Biochemist: The target is a DUF2849 domain-containing protein from Nannocystaceae.

Target sequence: MSLWMITGSSTDDGAPIYLQADGCWSRRVVDGEVLDDHERRDERLALARSGERQVCDPYPIEVLRGAGGEPRPRSLKQRIRAQGPTVPLVADRPRPGSRLEGPAARSA

Starting minibinder: SPNEELERAIQKKMEEMAAEHLEELKKLKPEEITPSRLMFGFNKIREKLIAAATADEGEPEDVAMARYLRLNARFVELRQEIEKEVLN

The two are predicted to dock like this:
């Protein structure tokens, strides 16, 4: 059984973000909607692509359930991406507005 | 060492992509350099950086993370230099 989650990059600062069940995005992979049906996955991806504004280049990733039941990306790439630092857009200060911030956004 | 050679090769590719992004941006009028256009180019570079830094799926995660953190520090410098040149 394959599980998926929709991810992309924040248009505000390039940070990895994960689509939640309510349609909002979170910087924490543990908050992302786990999708166990490929038709549902494709629907969520299409919604993410049509709903621009918060996300750049959304795509699905395969996830597994970790020991605590939390979603965990299957690939090394996506685990590093989810936990590693992000690259803020423009200047060294966050822009005012709807910028999202998480633990991975702090590294320089 | 092989790890240092890998990291150096990734950094060189990253710097080449950053230079290409800058050259594309310099051809635009200031109003055409939107946050979305900057982000799209930097996102492409970051995604390639992560992919290259983690290409060995069997590598311990902490080794791959350390490599990524060093490369990302350089990437942040390049981005800041580009942003200063095209936005200010």
């Amino acid at each position: 059984m394959s599980l998926w989650m929709i991810t992309g990059s924040s248009t505000d600062d390039g940070a990895p973000i994960y689509l939640q069940a309510d349609g909002c995005w979170s910087r924490r992979v543990v908050d992302g909607e786990v999708l166990d049906d490929h038709e549902r996955r494709d629907e969520r991806l299409a919604l993410a692509r049509s709903g621009e504004r918060q996300v750049c280049d959304p795509y699905p990733i395969e996830v597994l359930r970790g020991a605590g039941g939390e979603p965990r990306p299957r690939s090394l790439k996506q685990r590093i991406r989810a936990q590693g630092p992000t690259v803020p857009l423009v200047a060294d200060r966050p822009r005012p507005g709807s910028r999202l911030e998480g633990p991975a956004a702090r590294s320089a | 060492s092989p790890n240092e050679e890998l990291e150096r090769a990734i950094q060189k590719k990253m710097e080449e992509m950053a230079a290409e992004h800058l050259e594309e941006l310099k051809k635009l009028k200031p109003e055409e350099i939107t946050p979305s256009r900057l982000m799209f180019g930097f996102n492409k570079i970051r995604e390639k950086l992560i992919a290259a830094a983690t290409a060995d799926e069997g590598e311990p995660e902490d080794v791959a993370m350390a490599r990524y953190l060093r490369l990302n520090a350089r990437f942040v410098e390049l981005r800041q230099e580009i942003e200063k040149e095209v936005l200010n």

Every structure and every change in binding here comes from computation, not measurement. What happens with P35A, R46E and Y68R in the binder?

Structural biologist: That variant ranks far worse, and the model cannot place it reliably. Binder Arg46 and Tyr68 originally hydrogen-bond to the target backbone at Gly14 and Pro85, while binder Pro35 only grazes target Leu89. Reversing a charge and removing an aromatic ring could both hurt.

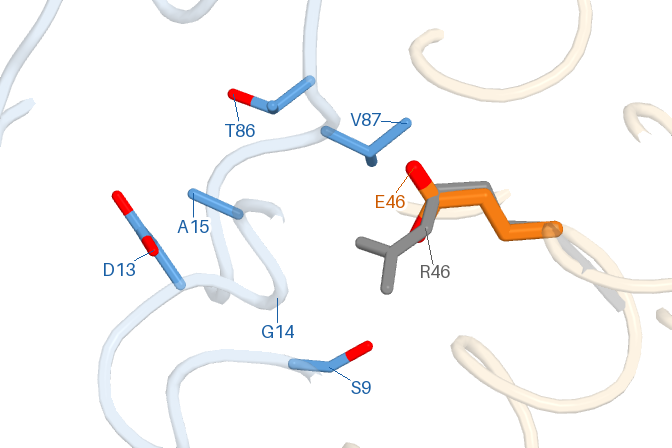
R46E laid onto the earlier pose near target Asp13, Gly14 and Thr86, with the old side chain gray, the new one orange and target residues blue. In every panel, a dashed line is a polar contact in that particular model; the text counts only contacts that most of the models share.

Biochemist: What about E61V alone?

Structural biologist: Predicted affinity falls. Valine keeps the glutamate's contacts with target Leu76 and Ile80 but cannot form its salt bridges to target Arg72 and Arg79. An acid probably suits this positively charged edge.

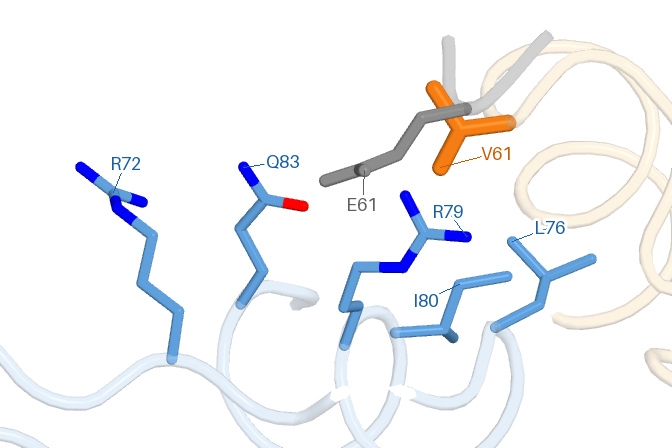
E61V beside target Arg72, Leu76, Arg79 and Ile80.

Biochemist: And T54Y, E59Q and L87F together?

Structural biologist: They score below the running best, still the starting design, and dock differently. Tyrosine retains threonine's contacts with target Leu76 and Lys77 but loses Ile80, perhaps because the ring is too bulky. Binder position 59 gives up a faint touch on target Leu76, and 87 has no lasting contact either way.

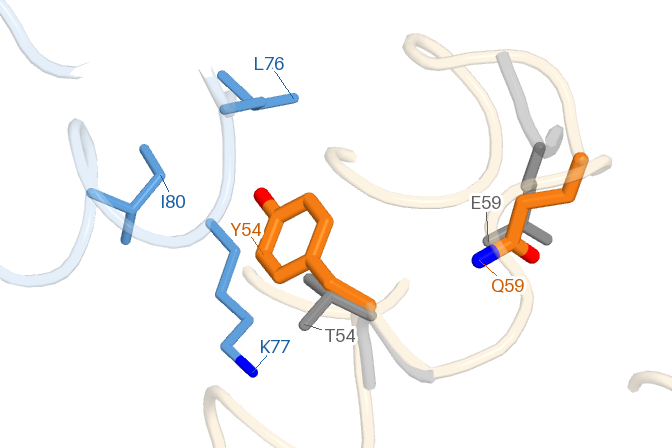
T54Y and E59Q near target Leu76, Lys77 and Ile80, with the old binder laid onto the new pose.

Biochemist: How do L38Y, A64L and M65Q fare?

Structural biologist: The variant is much less likely to bind, by the model, and has no dependable placement. Binder Ala64 and Met65 originally both lie against target Ile80, so extra bulk or polarity may disturb that hydrophobic patch. Binder Leu38 only brushes target Leu89.

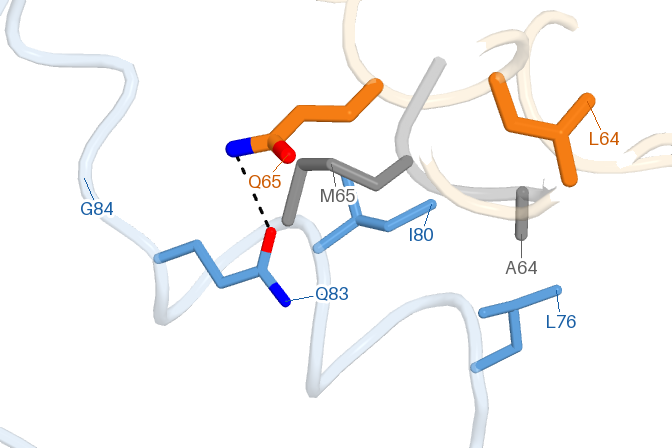
M65Q and A64L by target Leu76, Ile80, Gln83 and Gly84.

Biochemist: What does T54R do?

Structural biologist: It ranks worse, with a different binding arrangement. Of threonine's target partners, Leu76, Lys77 and Ile80, arginine keeps only Lys77. A long, positive side chain seems poorly matched to two hydrophobic residues and a lysine.

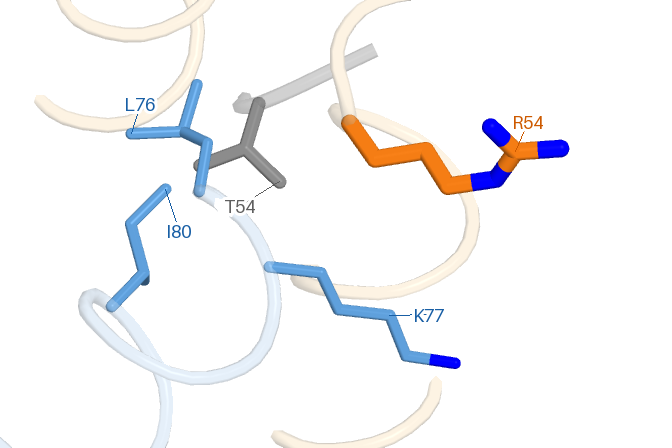
T54R with target Leu76, Lys77 and Ile80.

Biochemist: And E47H?

Structural biologist: This one is predicted to bind more weakly. The glutamate hydrogen-bonds to target Tyr59 and forms salt bridges with target Lys77 and Arg81, whereas histidine merely skims Lys77. Losing the negative charge is the likely cost.

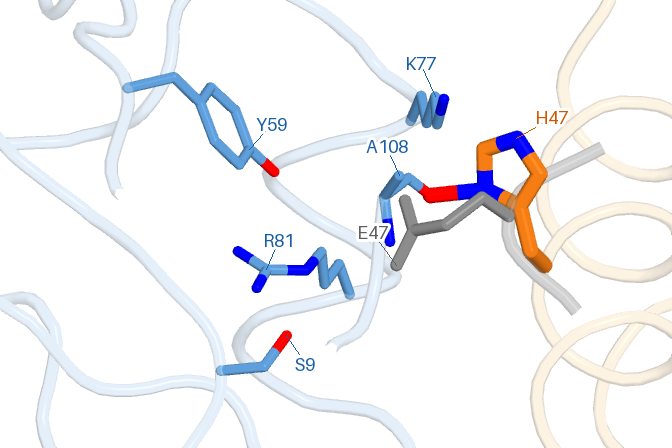
E47H near target Tyr59, Lys77 and Arg81.

Biochemist: What comes of F42R, A51L and E61L?

Structural biologist: Predicted affinity falls sharply. Leucine at 61 keeps the hydrophobic contacts but forfeits both salt bridges. Binder position 51 leaves target Lys77, 42 loses its light touch on target Leu89, and binder Glu57 lets go of target Leu76. Any of these could contribute.

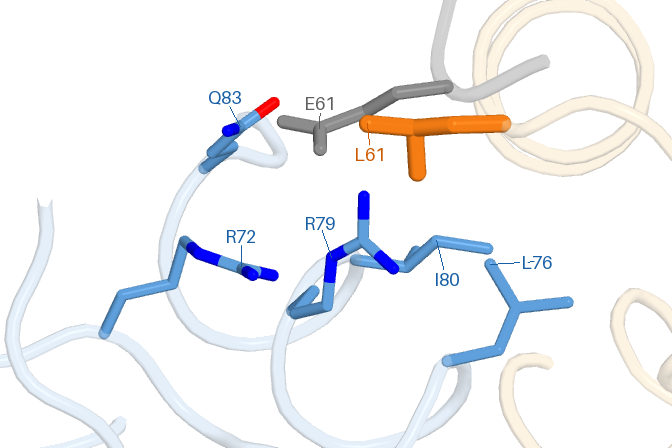
E61L among target Arg72, Leu76, Arg79 and Ile80.

Biochemist: What about L87F by itself?

Structural biologist: It ranks about level with the running best and is not kept. Neither side chain holds a lasting target contact. That suggests the earlier setback involving L87F owes more to T54Y or E59Q.

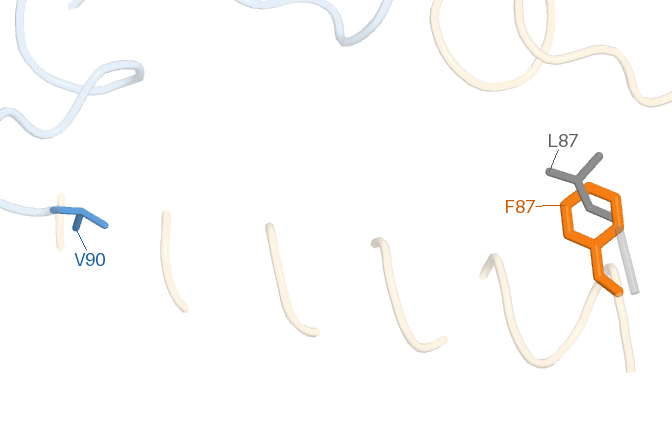
L87F with target Val90.

Biochemist: How about K12E, R79S and E83L?

Structural biologist: The variant ranks better and becomes the running best. Binder Arg79's hydrogen bonds to the backbone of target Val87 and Pro88 disappear, and serine just brushes Val87. But leucine at 83 rests against target Val90, where glutamate only grazed Leu89. As the binder resettles, its Phe40 gains target Thr11 and Gly14, and its Phe42 gains target Val87. Position 12 stays off the interface. Better hydrophobic contact may explain the gain, though no replacement is isolated.

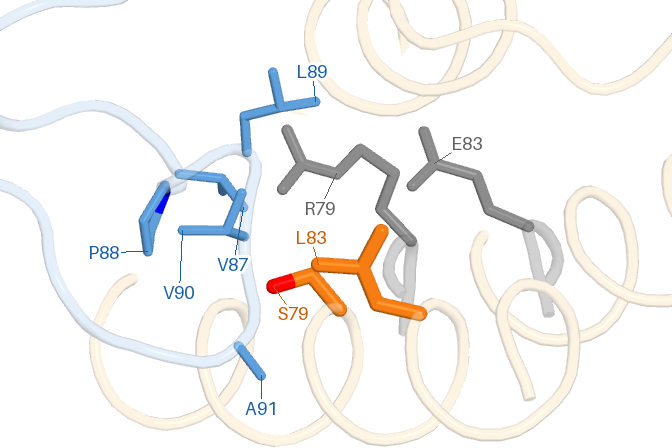
R79S and E83L along target Val87, Pro88, Leu89 and Val90.

Biochemist: On that background, what do M39W, A64M and Y68L give?

Structural biologist: They score below the running best. Tryptophan trades methionine's target partners, Asp13 and Leu89, for Leu100. Position 64 still meets target Leu76. Leucine at 68 keeps target Ile80 but loses Gly84 and Pro85, including the backbone hydrogen bond, which plausibly needs tyrosine's hydroxyl.

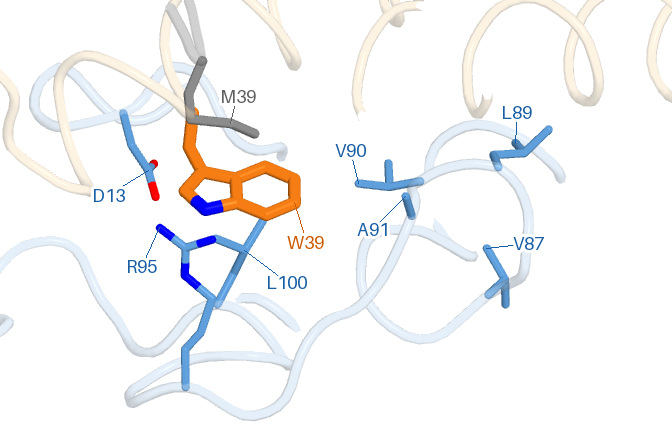
M39W near target Asp13, Leu89 and Leu100.

Biochemist: And S36V, I50L and E61V?

Structural biologist: The combination is predicted to bind far more weakly. Valine at 36 cannot make serine's hydrogen bond to the backbone of target Asp12, and position 61 again loses its salt bridges. Leucine at 50 adds target Lys77 to Ile80 and Arg81, but the recently gained contacts of binder Phe40 and Phe42 vanish.

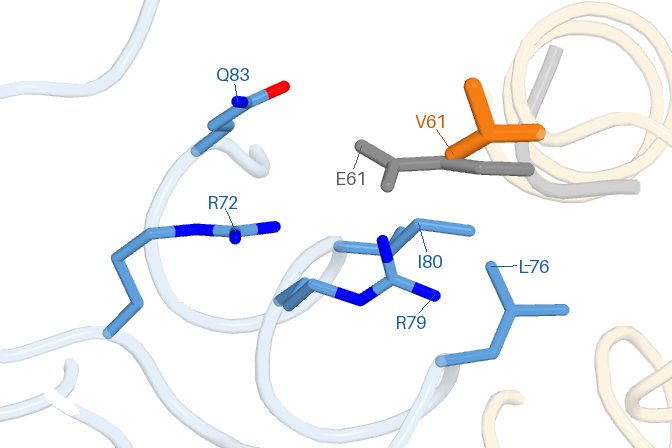
E61V facing target Arg72, Leu76, Arg79 and Ile80.

Biochemist: What happens with S36K, F40N and E61Y?

Structural biologist: Predicted affinity falls. Lysine at 36 loses target Asp12. Binder Phe40 covers target Thr11, Asp13, Gly14 and Cys56, whereas the smaller, polar asparagine scarcely reaches Cys56. Tyrosine at 61 lies against target Leu76, Arg79 and Ile80 without salt bridges. Each replacement removes something potentially useful.

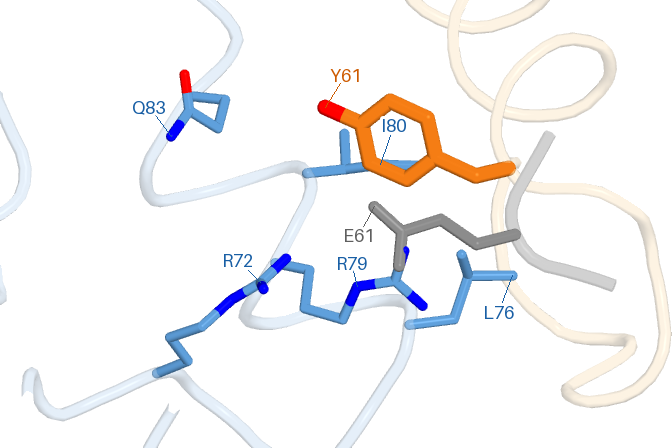
E61Y alongside target Arg72, Leu76, Arg79 and Ile80.

Biochemist: Where do T54E, M65I and Y68H land?

Structural biologist: Far below the running best. Glutamate at 54 gains a hydrogen bond to the backbone of target Lys77 but loses Leu76 and Ile80. Position 65 moves from target Ile80 and Gly84 to Leu76, and histidine at 68 keeps only target Ile80. The new bond apparently cannot offset these losses.

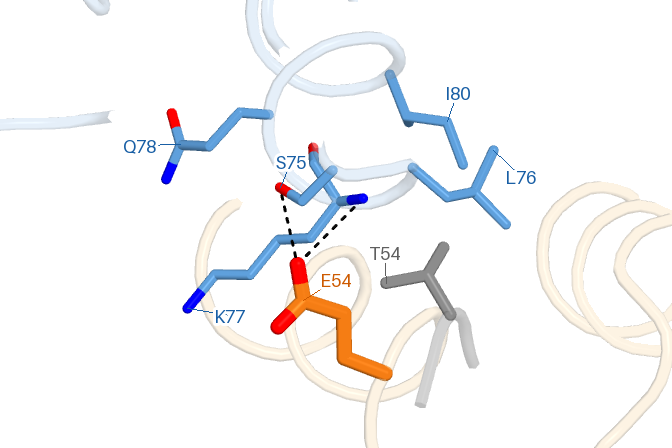
T54E near target Leu76, Lys77 and Ile80.

Biochemist: What about I50M, A64I and M65V?

Structural biologist: That variant ranks much worse. Positions 50 and 64 keep their partners, but valine at 65 swaps target Ile80 and Gly84 for Leu76, as isoleucine did. Methionine's length and flexibility may matter there, though the contacts don't fully explain so large a drop.

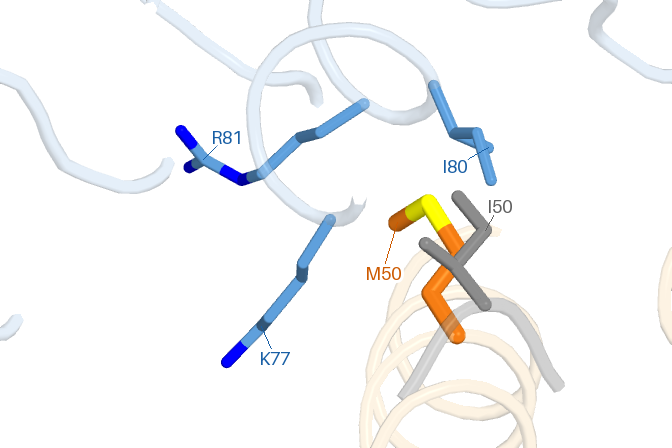
I50M against target Lys77, Ile80 and Arg81.

Biochemist: And P60D?

Structural biologist: Predicted affinity rises, so it joins the running best. Neither residue at this binder loop position makes a lasting target contact. With a small repositioning, binder Asn43 meets target Pro85 and binder Arg46 bonds to the backbone of target Ile80 instead of Pro85. Binder Thr54 loses target Ile80 and binder Glu61 loses target Arg72, so those two contacts appear dispensable. The contacts leave the gain unexplained; altered loop geometry or added negative charge might help.

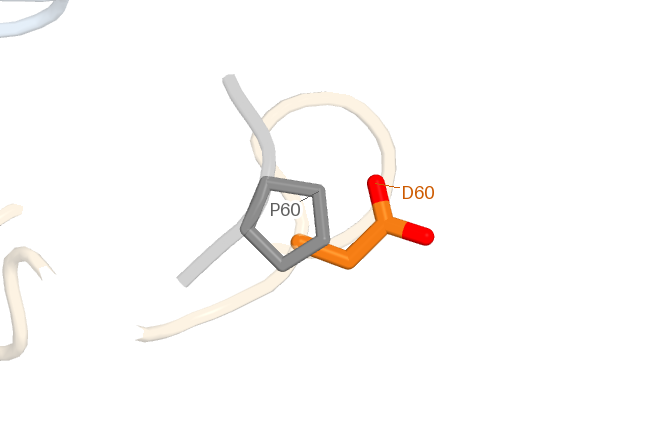
P60D, with the old binder laid onto the new pose and no target residue close enough to draw.

Biochemist: How do S36K, F40K and R46K compare?

Structural biologist: By the model, the variant is far less likely to bind, and it docks another way. Positions 36 and 40 detach from the target loop spanning Thr11 to Gly14. Lysine at 46 keeps the charge but loses arginine's hydrogen bonds to the backbone of target Ile80 and Gly84. Arginine's broad guanidinium group may be better at bridging backbone carbonyls.

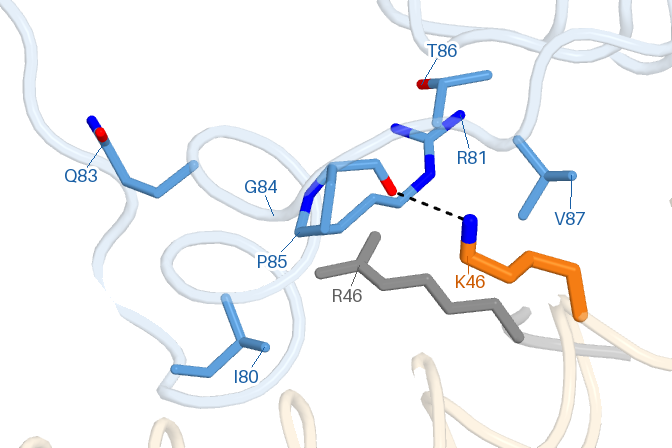
R46K near target Ile80, Gly84, Pro85 and Thr86.

Biochemist: What do A19K, N72F and F75L do?

Structural biologist: They score above the running best, and all are carried forward. Phenylalanine at 72 gives up asparagine's hydrogen bond to target Thr86 but spreads across Pro85, Thr86 and Val87. Leucine at 75 keeps target Val87, and position 19 remains off the interface. Binder Phe42 and Val76 also gain target Leu89 and Pro88, respectively. Wider coverage of this largely nonpolar loop is a plausible reason, but the credit cannot be divided.

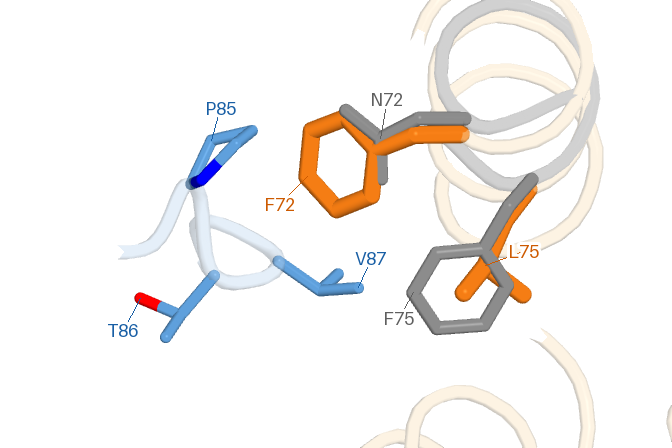
N72F and F75L by target Pro85, Thr86 and Val87, with the old binder laid onto the new pose.

Biochemist: And M39S, R46H and F72M?

Structural biologist: The variant is predicted to bind more weakly. Serine at 39 loses methionine's contacts with target Val87 and Leu89. Histidine at 46 and methionine at 72 both meet target Pro85 and Leu89, but arginine's backbone hydrogen bonds and phenylalanine's contacts with target Thr86 and Val87 are gone. The grip on this loop probably loosens.

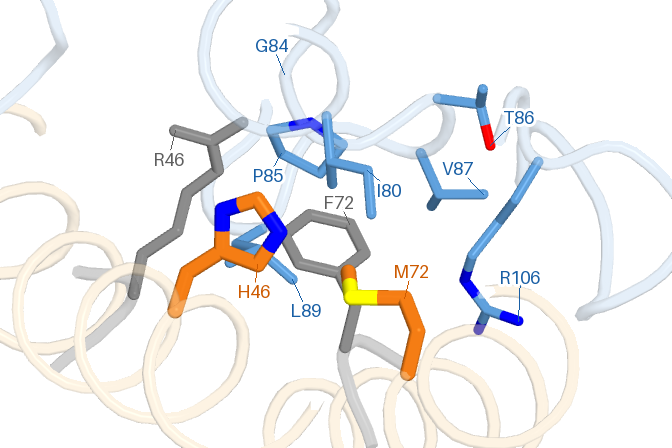
R46H and F72M near target Ile80, Pro85, Thr86, Val87 and Leu89.

Biochemist: Which design is best overall?

Structural biologist: The one carrying K12E, A19K, P60D, N72F, F75L, R79S and E83L. It ranks far better than the start, with a confidently predicted interface.

Final sequence: SPNEELERAIQEKMEEMAKEHLEELKKLKPEEITPSRLMFGFNKIREKLIAAATADEGEDEDVAMARYLRLFARLVELSQEILKEVLN

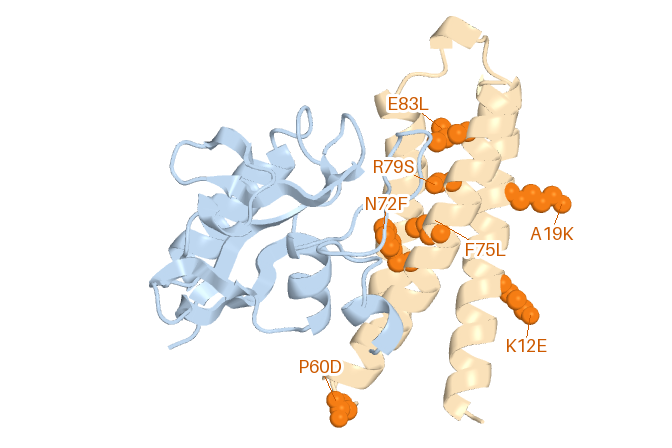
The whole final complex, with the target pale blue, the binder pale orange and side chains that differ from the start as orange spheres.

Biochemist: What does this target want from a binder?

Structural biologist: The predictions favor hydrophobic coverage of the target loop from Pro85 to Leu89, supplied by binder Met39, Phe42, Leu69, Phe72, Leu75, Val76 and Leu83. Binder Tyr68 and Arg46 add hydrogen bonds to the target backbone. At the target loop from Thr11 to Gly14, they favor an aromatic binder Phe40 flanked by the small, polar Ser36 and Asn43.

Along the target helix from Leu76 to Arg81, they favor a compact binder Thr54, hydrophobic Ile50 and Met65, and acids at 47 and 61 to pair with target Arg81 and Arg79. Aspartate at binder position 60 is favored too, for unclear reasons.

Single replacements argue against removing the acid at 47 or 61, or putting arginine at 54. Combined replacements suggest, less firmly, avoiding bulk at 64, lysine at 36 or 40, and the loss of binder Arg46, Met65 or Tyr68.